Tuning a minibinder against a bifunctional bacterial enzyme

The target is a bifunctional enoyl-CoA hydratase/phosphate acetyltransferase from Comamonadaceae, or possibly one domain of it. The site spans strands carrying Asp90, Thr108, Gln123, Lys127, Leu136 and Gln138, along with loops around Leu92 and Thr133.

Target sequence: MADFEAAALAPVGPGYRFSRSHTFDEAQVRAFALAAGDENPLHHDAAFARGTRFGGLIASATHTTSLLMGLTASHFATKGKVLGMNFSVDLLRPVRASETVLIEWGVTSMAAHSKGGCVLELQGAIKSADDRTSVLAQGTVLFTPAS

Starting binder: MSRKDIDLDFLLKDAKTPEERLEKMREKIEEMKEDGSSQDNFNKVFTKLAELKSSSPSLKPEFEELRKEAVEEYRKQNQ

The predicted pose of the binder on its target:
């Protein structure tokens, strides 16, 4: 029952989930968009953004996508070596610069990799406090558990 | 803005093959397109389609197309 190999694979197999809450603010949103080279005034100019249907600054897609990808890296790096293989996102709703969101991932498949470790398929989302999905994501990572 | 809750485990309980599961999910998504649906129902559909895609290798493209259809419908209903 407490087989090292089984235990190492079972904790992160299908059904395994992890998440992190994140609170945006205007300073973060501006700084990230600048660093990402995204000059869209929706992420920088509060007066401009106030005049749009969004009514204020929104986080750039570069920002929300990076938080999703970063959570996979940060989470699995505490458990072993991790390398991103593929990520894709669907941008569904704006994320306001004052919002607190839930960033979540779930493992949907796990398969041994021929050169060691395992390939994890993941589905992720950024959800607003009212459970609406703002970003939907799919990812594939190569994970090698710590010995 | 109350919508009828869906129970995807119950919907799929008698679907014995990936093809049957695909058709049941397609029918449910058509129903959601015609009637509209809640945020919670779309979240359930996104999760179930990801699971079915991963567990149905011979039908991955078909489940991916259905996932894209569900995403597009979510966009339309949440503009």
């Amino acid at each position: 029952m407490a087989d090292f190999e089984a235990a190492a694979l079972a904790p992160v197999g299908p059904g395994y989930r992890f998440s992190r809450s994140h609170t945006f603010d205007e300073a973060q949103v501006r700084a990230f968009a600048l660093a990402a080279g995204d000059e869209n005034p929706l992420h920088h100019d509060a007066a401009f953004a106030r005049g749009t249907r969004f009514g204020g600054l929104i986080a750039s897609a570069t920002h929300t996508t990076s938080l999703l990808m970063g959570l996979t890296a940060s989470h699995f790096a505490t458990k072993g070596k991790v390398l991103g293989m593929n990520f894709s996102v669907d941008l569904l709703r704006p994320v306001r610069a004052s919002e607190t969101v839930l960033i979540e991932w779930g493992v949907t498949s796990m398969a041994a990799h021929s050169k060691g470790g395992c390939v994890l398929e993941l589905q992720g989302a950024i959800k607003s406090a009212d459970d609406r999905t703002s970003v939907l994501a799919q990812g594939t990572v190569l994970f090698t558990p710590a010995s | 803005m109350s919508r009828k809750d869906i129970d995807l485990d119950f919907l799929l309980k008698d679907a014995k093959t990936p093809e049957e599961r695909l058709e049941k999910m397609r029918e449910k998504i058509e129903e959601m397109k015609e009637d509209g649906s809640s945020q919670d129902n779309f979240n359930k559909v996104f999760t179930k389609l990801a699971e079915l895609k991963s567990s149905s290798p011979s039908l991955k493209p078909e489940f991916e197309e259905l996932r894209k259809e569900a995403v597009e419908e979510y966009r339309k209903q949440n503009q």

The binder has 79 residues and meets the site with its third and fourth helices. Every structure and outcome here is a computational prediction, not a measurement. Each step makes one swap in the baseline, the best design so far, and is compared with it.

Step 1 swaps Arg75 to Glu in helix 4, and the design ranks far worse. Arginine hydrogen-bonds to the backbone of the target's Leu91 and rests against Leu92. With glutamate, the model finds no reliable placement for the binder. Glutamate cannot donate that bond and may also be repelled by the target's Asp90.

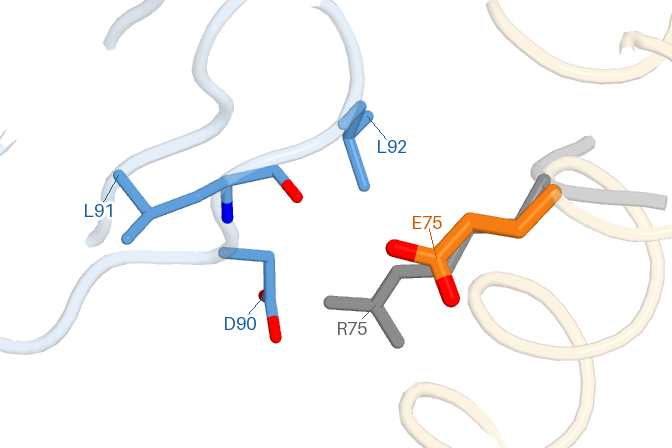
Arg75 to Glu, with the old side chain gray, the new one orange, and target residues Asp90, Leu91 and Leu92 blue. Each close-up shows one of several predicted models, with close polar atoms joined by dashes; the text follows the consensus of the predictions, so the two can differ.

Step 2, Ala50 to Leu in helix 3, is expected to hurt. Alanine touches the target's Gln123, and leucine reaches Thr108 and Gln138 as well. However, the binder's Gln39 and Asn43 lose their hydrogen bonds to the target's Asp131, suggesting that the extra bulk shifts the helix.

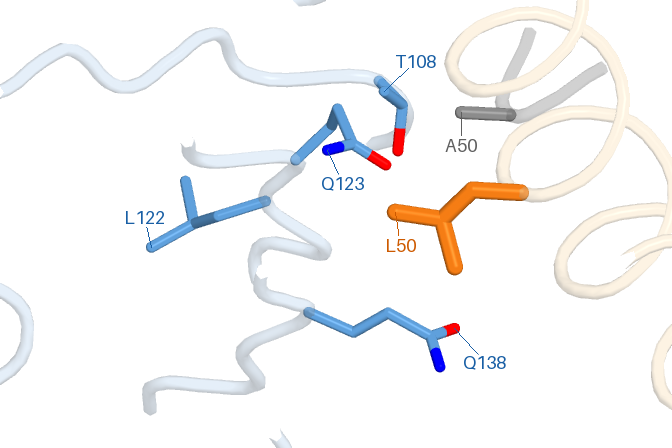
Ala50 to Leu, beside the target's Thr108, Gln123 and Gln138.

Step 3 changes Arg75 to Ile, and predicted affinity is far lower. The binder has no dependable bound position. Isoleucine could in principle suit the target's Leu92, but it lacks arginine's reach, charge and ability to bond to the Leu91 backbone.

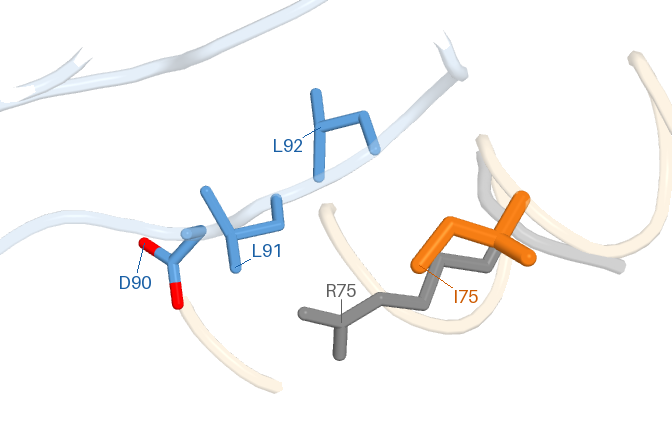
Arg75 to Ile, with the target's Asp90, Leu91 and Leu92.

In step 4, Lys53 to Arg in helix 3 ranks about the same, so the baseline stays. Lysine hydrogen-bonds to the target's Gln138, whereas arginine only grazes it and Glu121. The binder's Arg67 picks up a bond to Gln138, which may offset the loss.

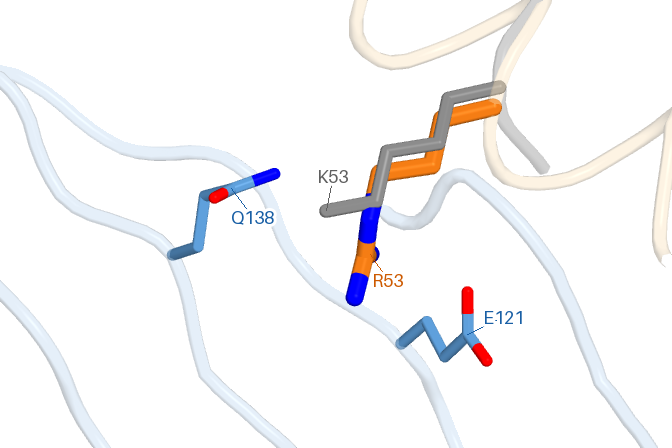
Lys53 to Arg, near the target's Glu121 and Gln138.

Step 5 takes Arg67 to His in helix 4 and ranks worse. Arginine forms a salt bridge with the target's Asp90 and lies against Gln138. The shorter, mostly neutral histidine instead hydrogen-bonds to Asp90 and touches Leu136. The binder's Ser54 and Lys60 also lose their links to the target's Glu121, which may add to the cost.

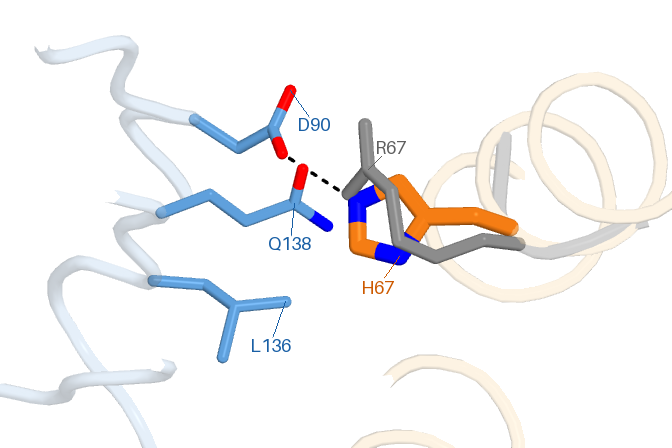
Arg67 to His, with the target's Asp90, Leu136 and Gln138.

Step 6 takes Arg67 to Tyr and ranks better, making this the new baseline. Tyrosine gives up the salt bridge to the target's Asp90 but stays against Gln138, and it both touches and hydrogen-bonds to Gln123. A broad ring with a polar tip seems to suit these glutamines. Elsewhere, the binder's Glu51 meets the target's Thr108, while the binder's Gln39 and Asn43 lose their hydrogen bonds to the target's Asp131.

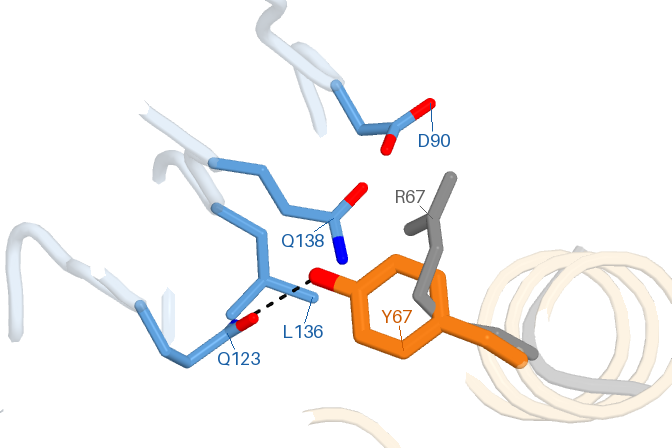
Arg67 to Tyr, among the target's Asp90, Gln123, Leu136 and Gln138.

With Asn43 to His in helix 3, step 7 leaves predicted affinity about level, and the swap is not kept. Asparagine hydrogen-bonds to the target's Thr133, while histidine bonds to and leans on Lys127. It looks like an even trade of partners.

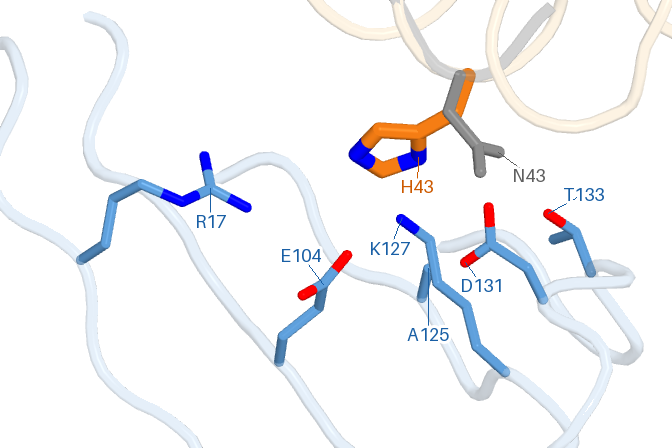
Asn43 to His, near the target's Lys127, Asp131 and Thr133.

Step 8, Arg75 to Trp, makes the design far less likely to bind, by the model. In this baseline, arginine has a salt bridge to the target's Asp90 alongside its Leu91 and Leu92 contacts. Tryptophan yields no convincing complex, so bulk appears to be no substitute for a flexible, positive side chain.

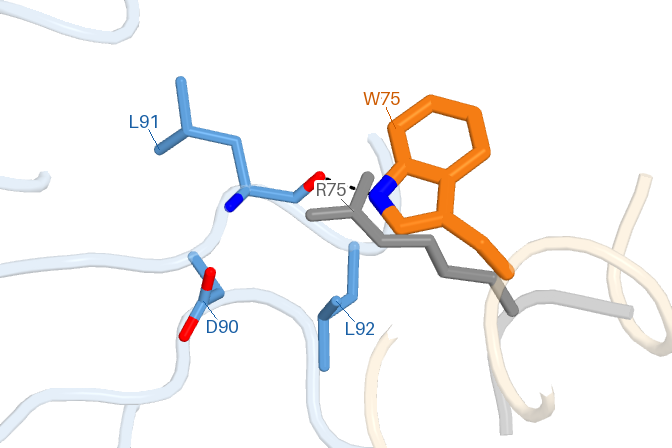
Arg75 to Trp, with the target's Asp90, Leu91 and Leu92.

Step 9 swaps Gln39 to Met in helix 3, and predicted affinity is lower. Glutamine lies against the target's Asp131 and Arg132, and methionine keeps only Arg132. This charged loop probably prefers a polar neighbor.

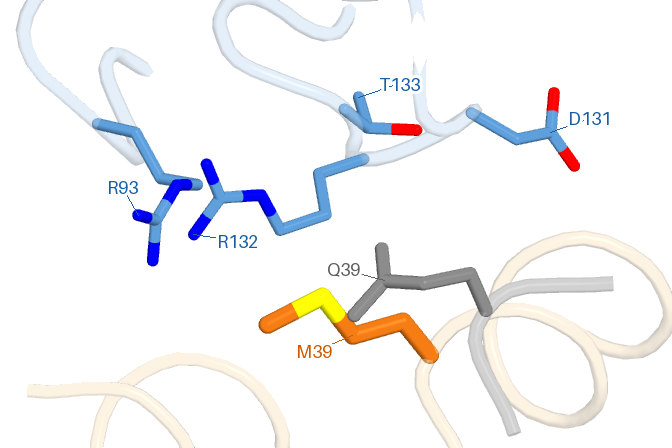
Gln39 to Met, beside the target's Asp131, Arg132 and Thr133.

Asn43 to Glu, in step 10, is expected to hurt. Glutamate replaces the hydrogen bond to the target's Thr133 with a salt bridge to Lys127, but it also sits near the negative Glu104. The binder's Glu51, Lys53 and Tyr74 lose contacts too. Repulsion and those losses plausibly outweigh the new bridge.

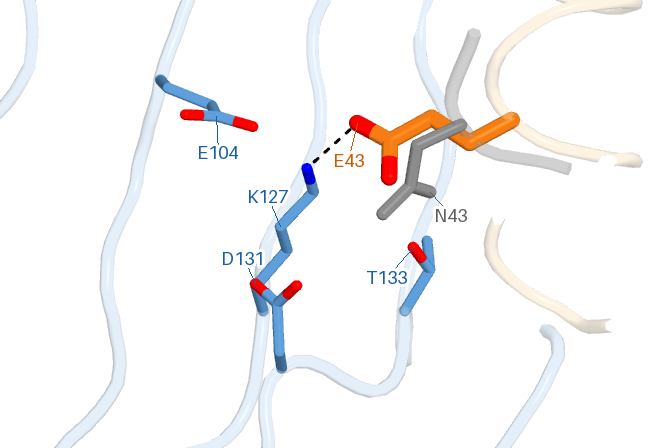
Asn43 to Glu, with the target's Glu104, Lys127 and Thr133.

Step 11 changes Tyr74 to Asn in helix 4, and the design ranks worse. Tyrosine covers the target's Leu92 and Thr133 and hydrogen-bonds to the Thr133 backbone. Asparagine hardly reaches Leu92, and the binder's Arg75 loses contact with that leucine. A small polar side chain seems a poor partner for this greasy spot.

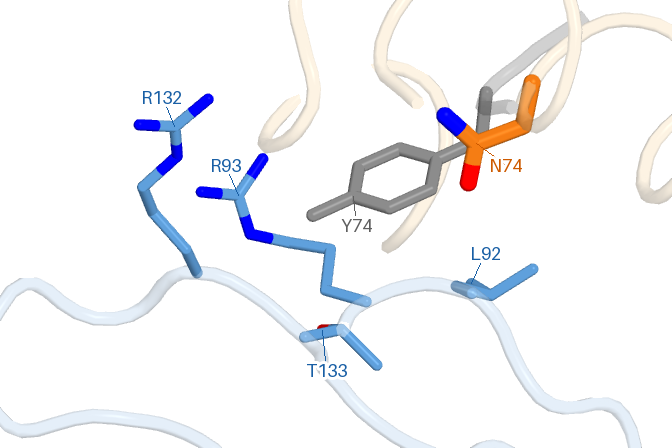
Tyr74 to Asn, near the target's Leu92 and Thr133.

In step 12, Lys68 to Asp in helix 4 lowers predicted affinity. Neither residue touches the target consistently, so the contacts do not explain the result.

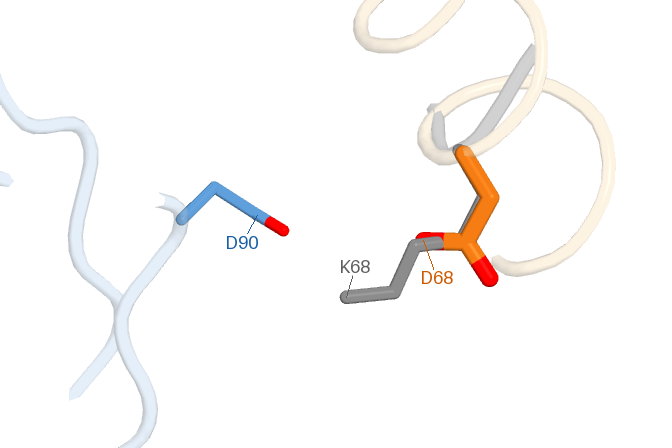
Lys68 to Asp, with the target's Asp90.

Step 13, Phe46 to Glu in helix 3, ranks far worse. Phenylalanine sits against the target's Leu136, and with glutamate the model cannot place the binder reliably. The likely reason is that a charge now occupies an important hydrophobic contact.

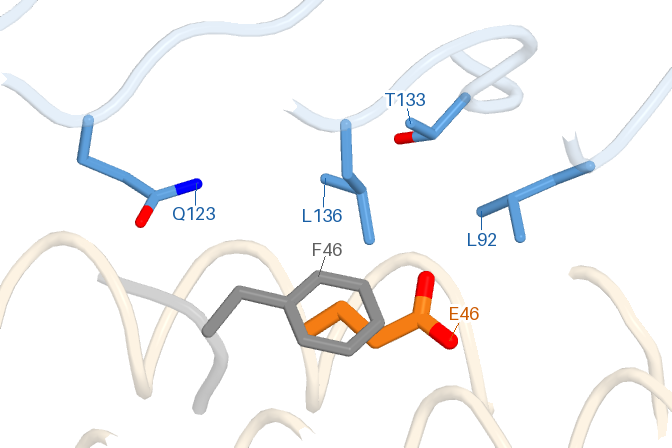
Phe46 to Glu, near the target's Gln123 and Leu136.

Step 14 swaps Tyr74 to Ile, and predicted affinity is higher, so this becomes the baseline. Isoleucine drops tyrosine's contacts with the target's Thr133 but, unlike asparagine, stays against Leu92. Helix 3 adjusts as well: Asp40 gains a salt bridge to the target's Lys127, Phe46 reaches its Gln123, Ala50 moves from that glutamine to its Thr108, and Lys53 loses the bond to its Gln138. A compact hydrophobic residue may let the whole binder settle more comfortably.

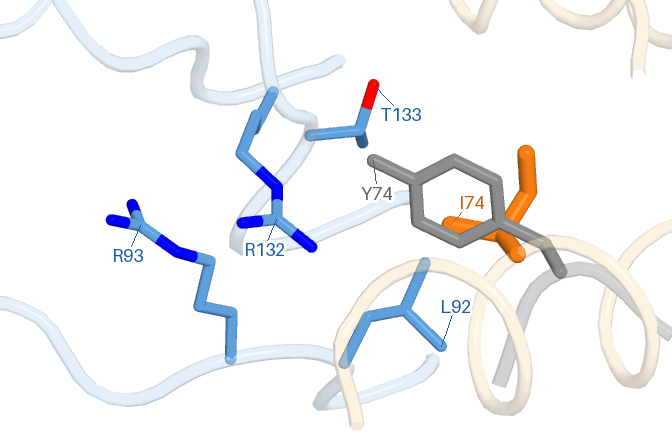
Tyr74 to Ile, near the target's Leu92 and Thr133.

Step 15 tries Asn43 to His on this baseline, where it is expected to help and is carried forward. Histidine keeps asparagine's hydrogen bond to the target's Thr133 while nestling against both Thr133 and Lys127. The binder's Gln39 gains a bond to that threonine, and its Asp40 leaves both the target's attractive Lys127 and repulsive Asp131. The same swap made little difference in step 7. Only position 74 has changed since, so removing tyrosine may have freed room around the target's Thr133.

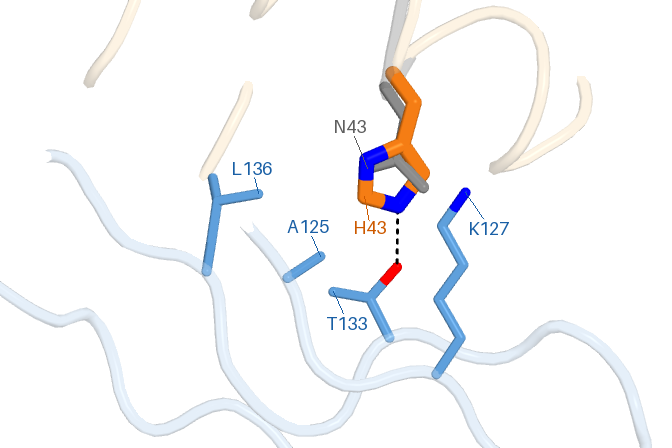
Asn43 to His, with the target's Ala125, Lys127, Thr133 and Leu136.

After Gln77 to Lys in helix 4, the step 16 design is far less likely to bind, by the model. Neither side chain has a lasting contact with the target. The binder's Asp40 again approaches the target's like-charged Asp131, but that hardly explains so large a drop.

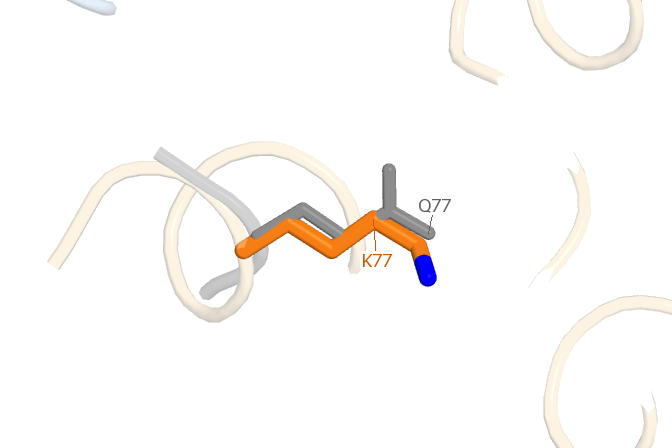
Gln77 to Lys, with no target residue close enough to draw.

Step 17 shortens Gln39 to Asn and ranks far worse. Glutamine now rests on the target's Arg132 and hydrogen-bonds to both the backbone and side chain of Thr133, whereas asparagine only brushes these residues. The binder's His43 and Asn78 also lose their hold on that threonine. Removing one methylene group appears to undo a shared network.

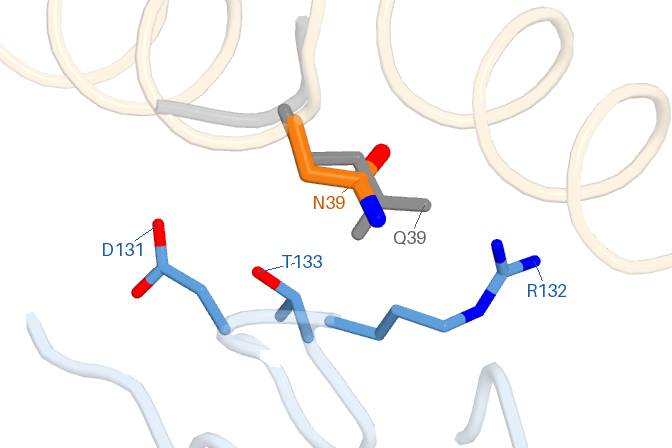
Gln39 to Asn, beside the target's Asp131, Arg132 and Thr133.

The best design is the one from step 15, which carries Arg67 to Tyr, Tyr74 to Ile and Asn43 to His. It ranks far better than the start, and its interface is predicted with confidence.

Final binder: MSRKDIDLDFLLKDAKTPEERLEKMREKIEEMKEDGSSQDNFHKVFTKLAELKSSSPSLKPEFEELYKEAVEEIRKQNQ

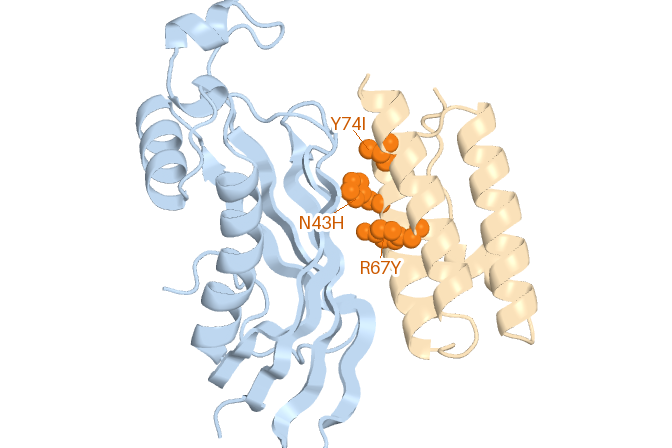
The final complex, with the target pale blue, the binder pale orange, and the changed side chains His43, Tyr67 and Ile74 as orange spheres.

Against this target, the predictions favor hydrophobic contacts with its leucines, flanked by well-placed hydrogen bonds. Over the strands, that means aromatic rings: the binder's Phe46 and Tyr67 both meet the target's Leu136 and Gln123, and the tyrosine adds a hydrogen bond to that glutamine. At the target's Leu92, they favor a compact hydrophobic residue at binder position 74 and arginine at 75 to reach the neighboring backbone. At the target's Thr133, they favor the long amide of the binder's Gln39, together with His43 once Ile74 is present. The binder's Asn78, Val71 and Glu51 also touch the target, though no swap tests them.

The predictions argue against replacing the binder's Arg75, putting glutamate at 43 or 46, making 39 shorter or greasy, enlarging Ala50 to leucine, or making 74 small and polar. They also disfavor aspartate at 68 and lysine at 77, so a position without a steady target contact is not necessarily free to change.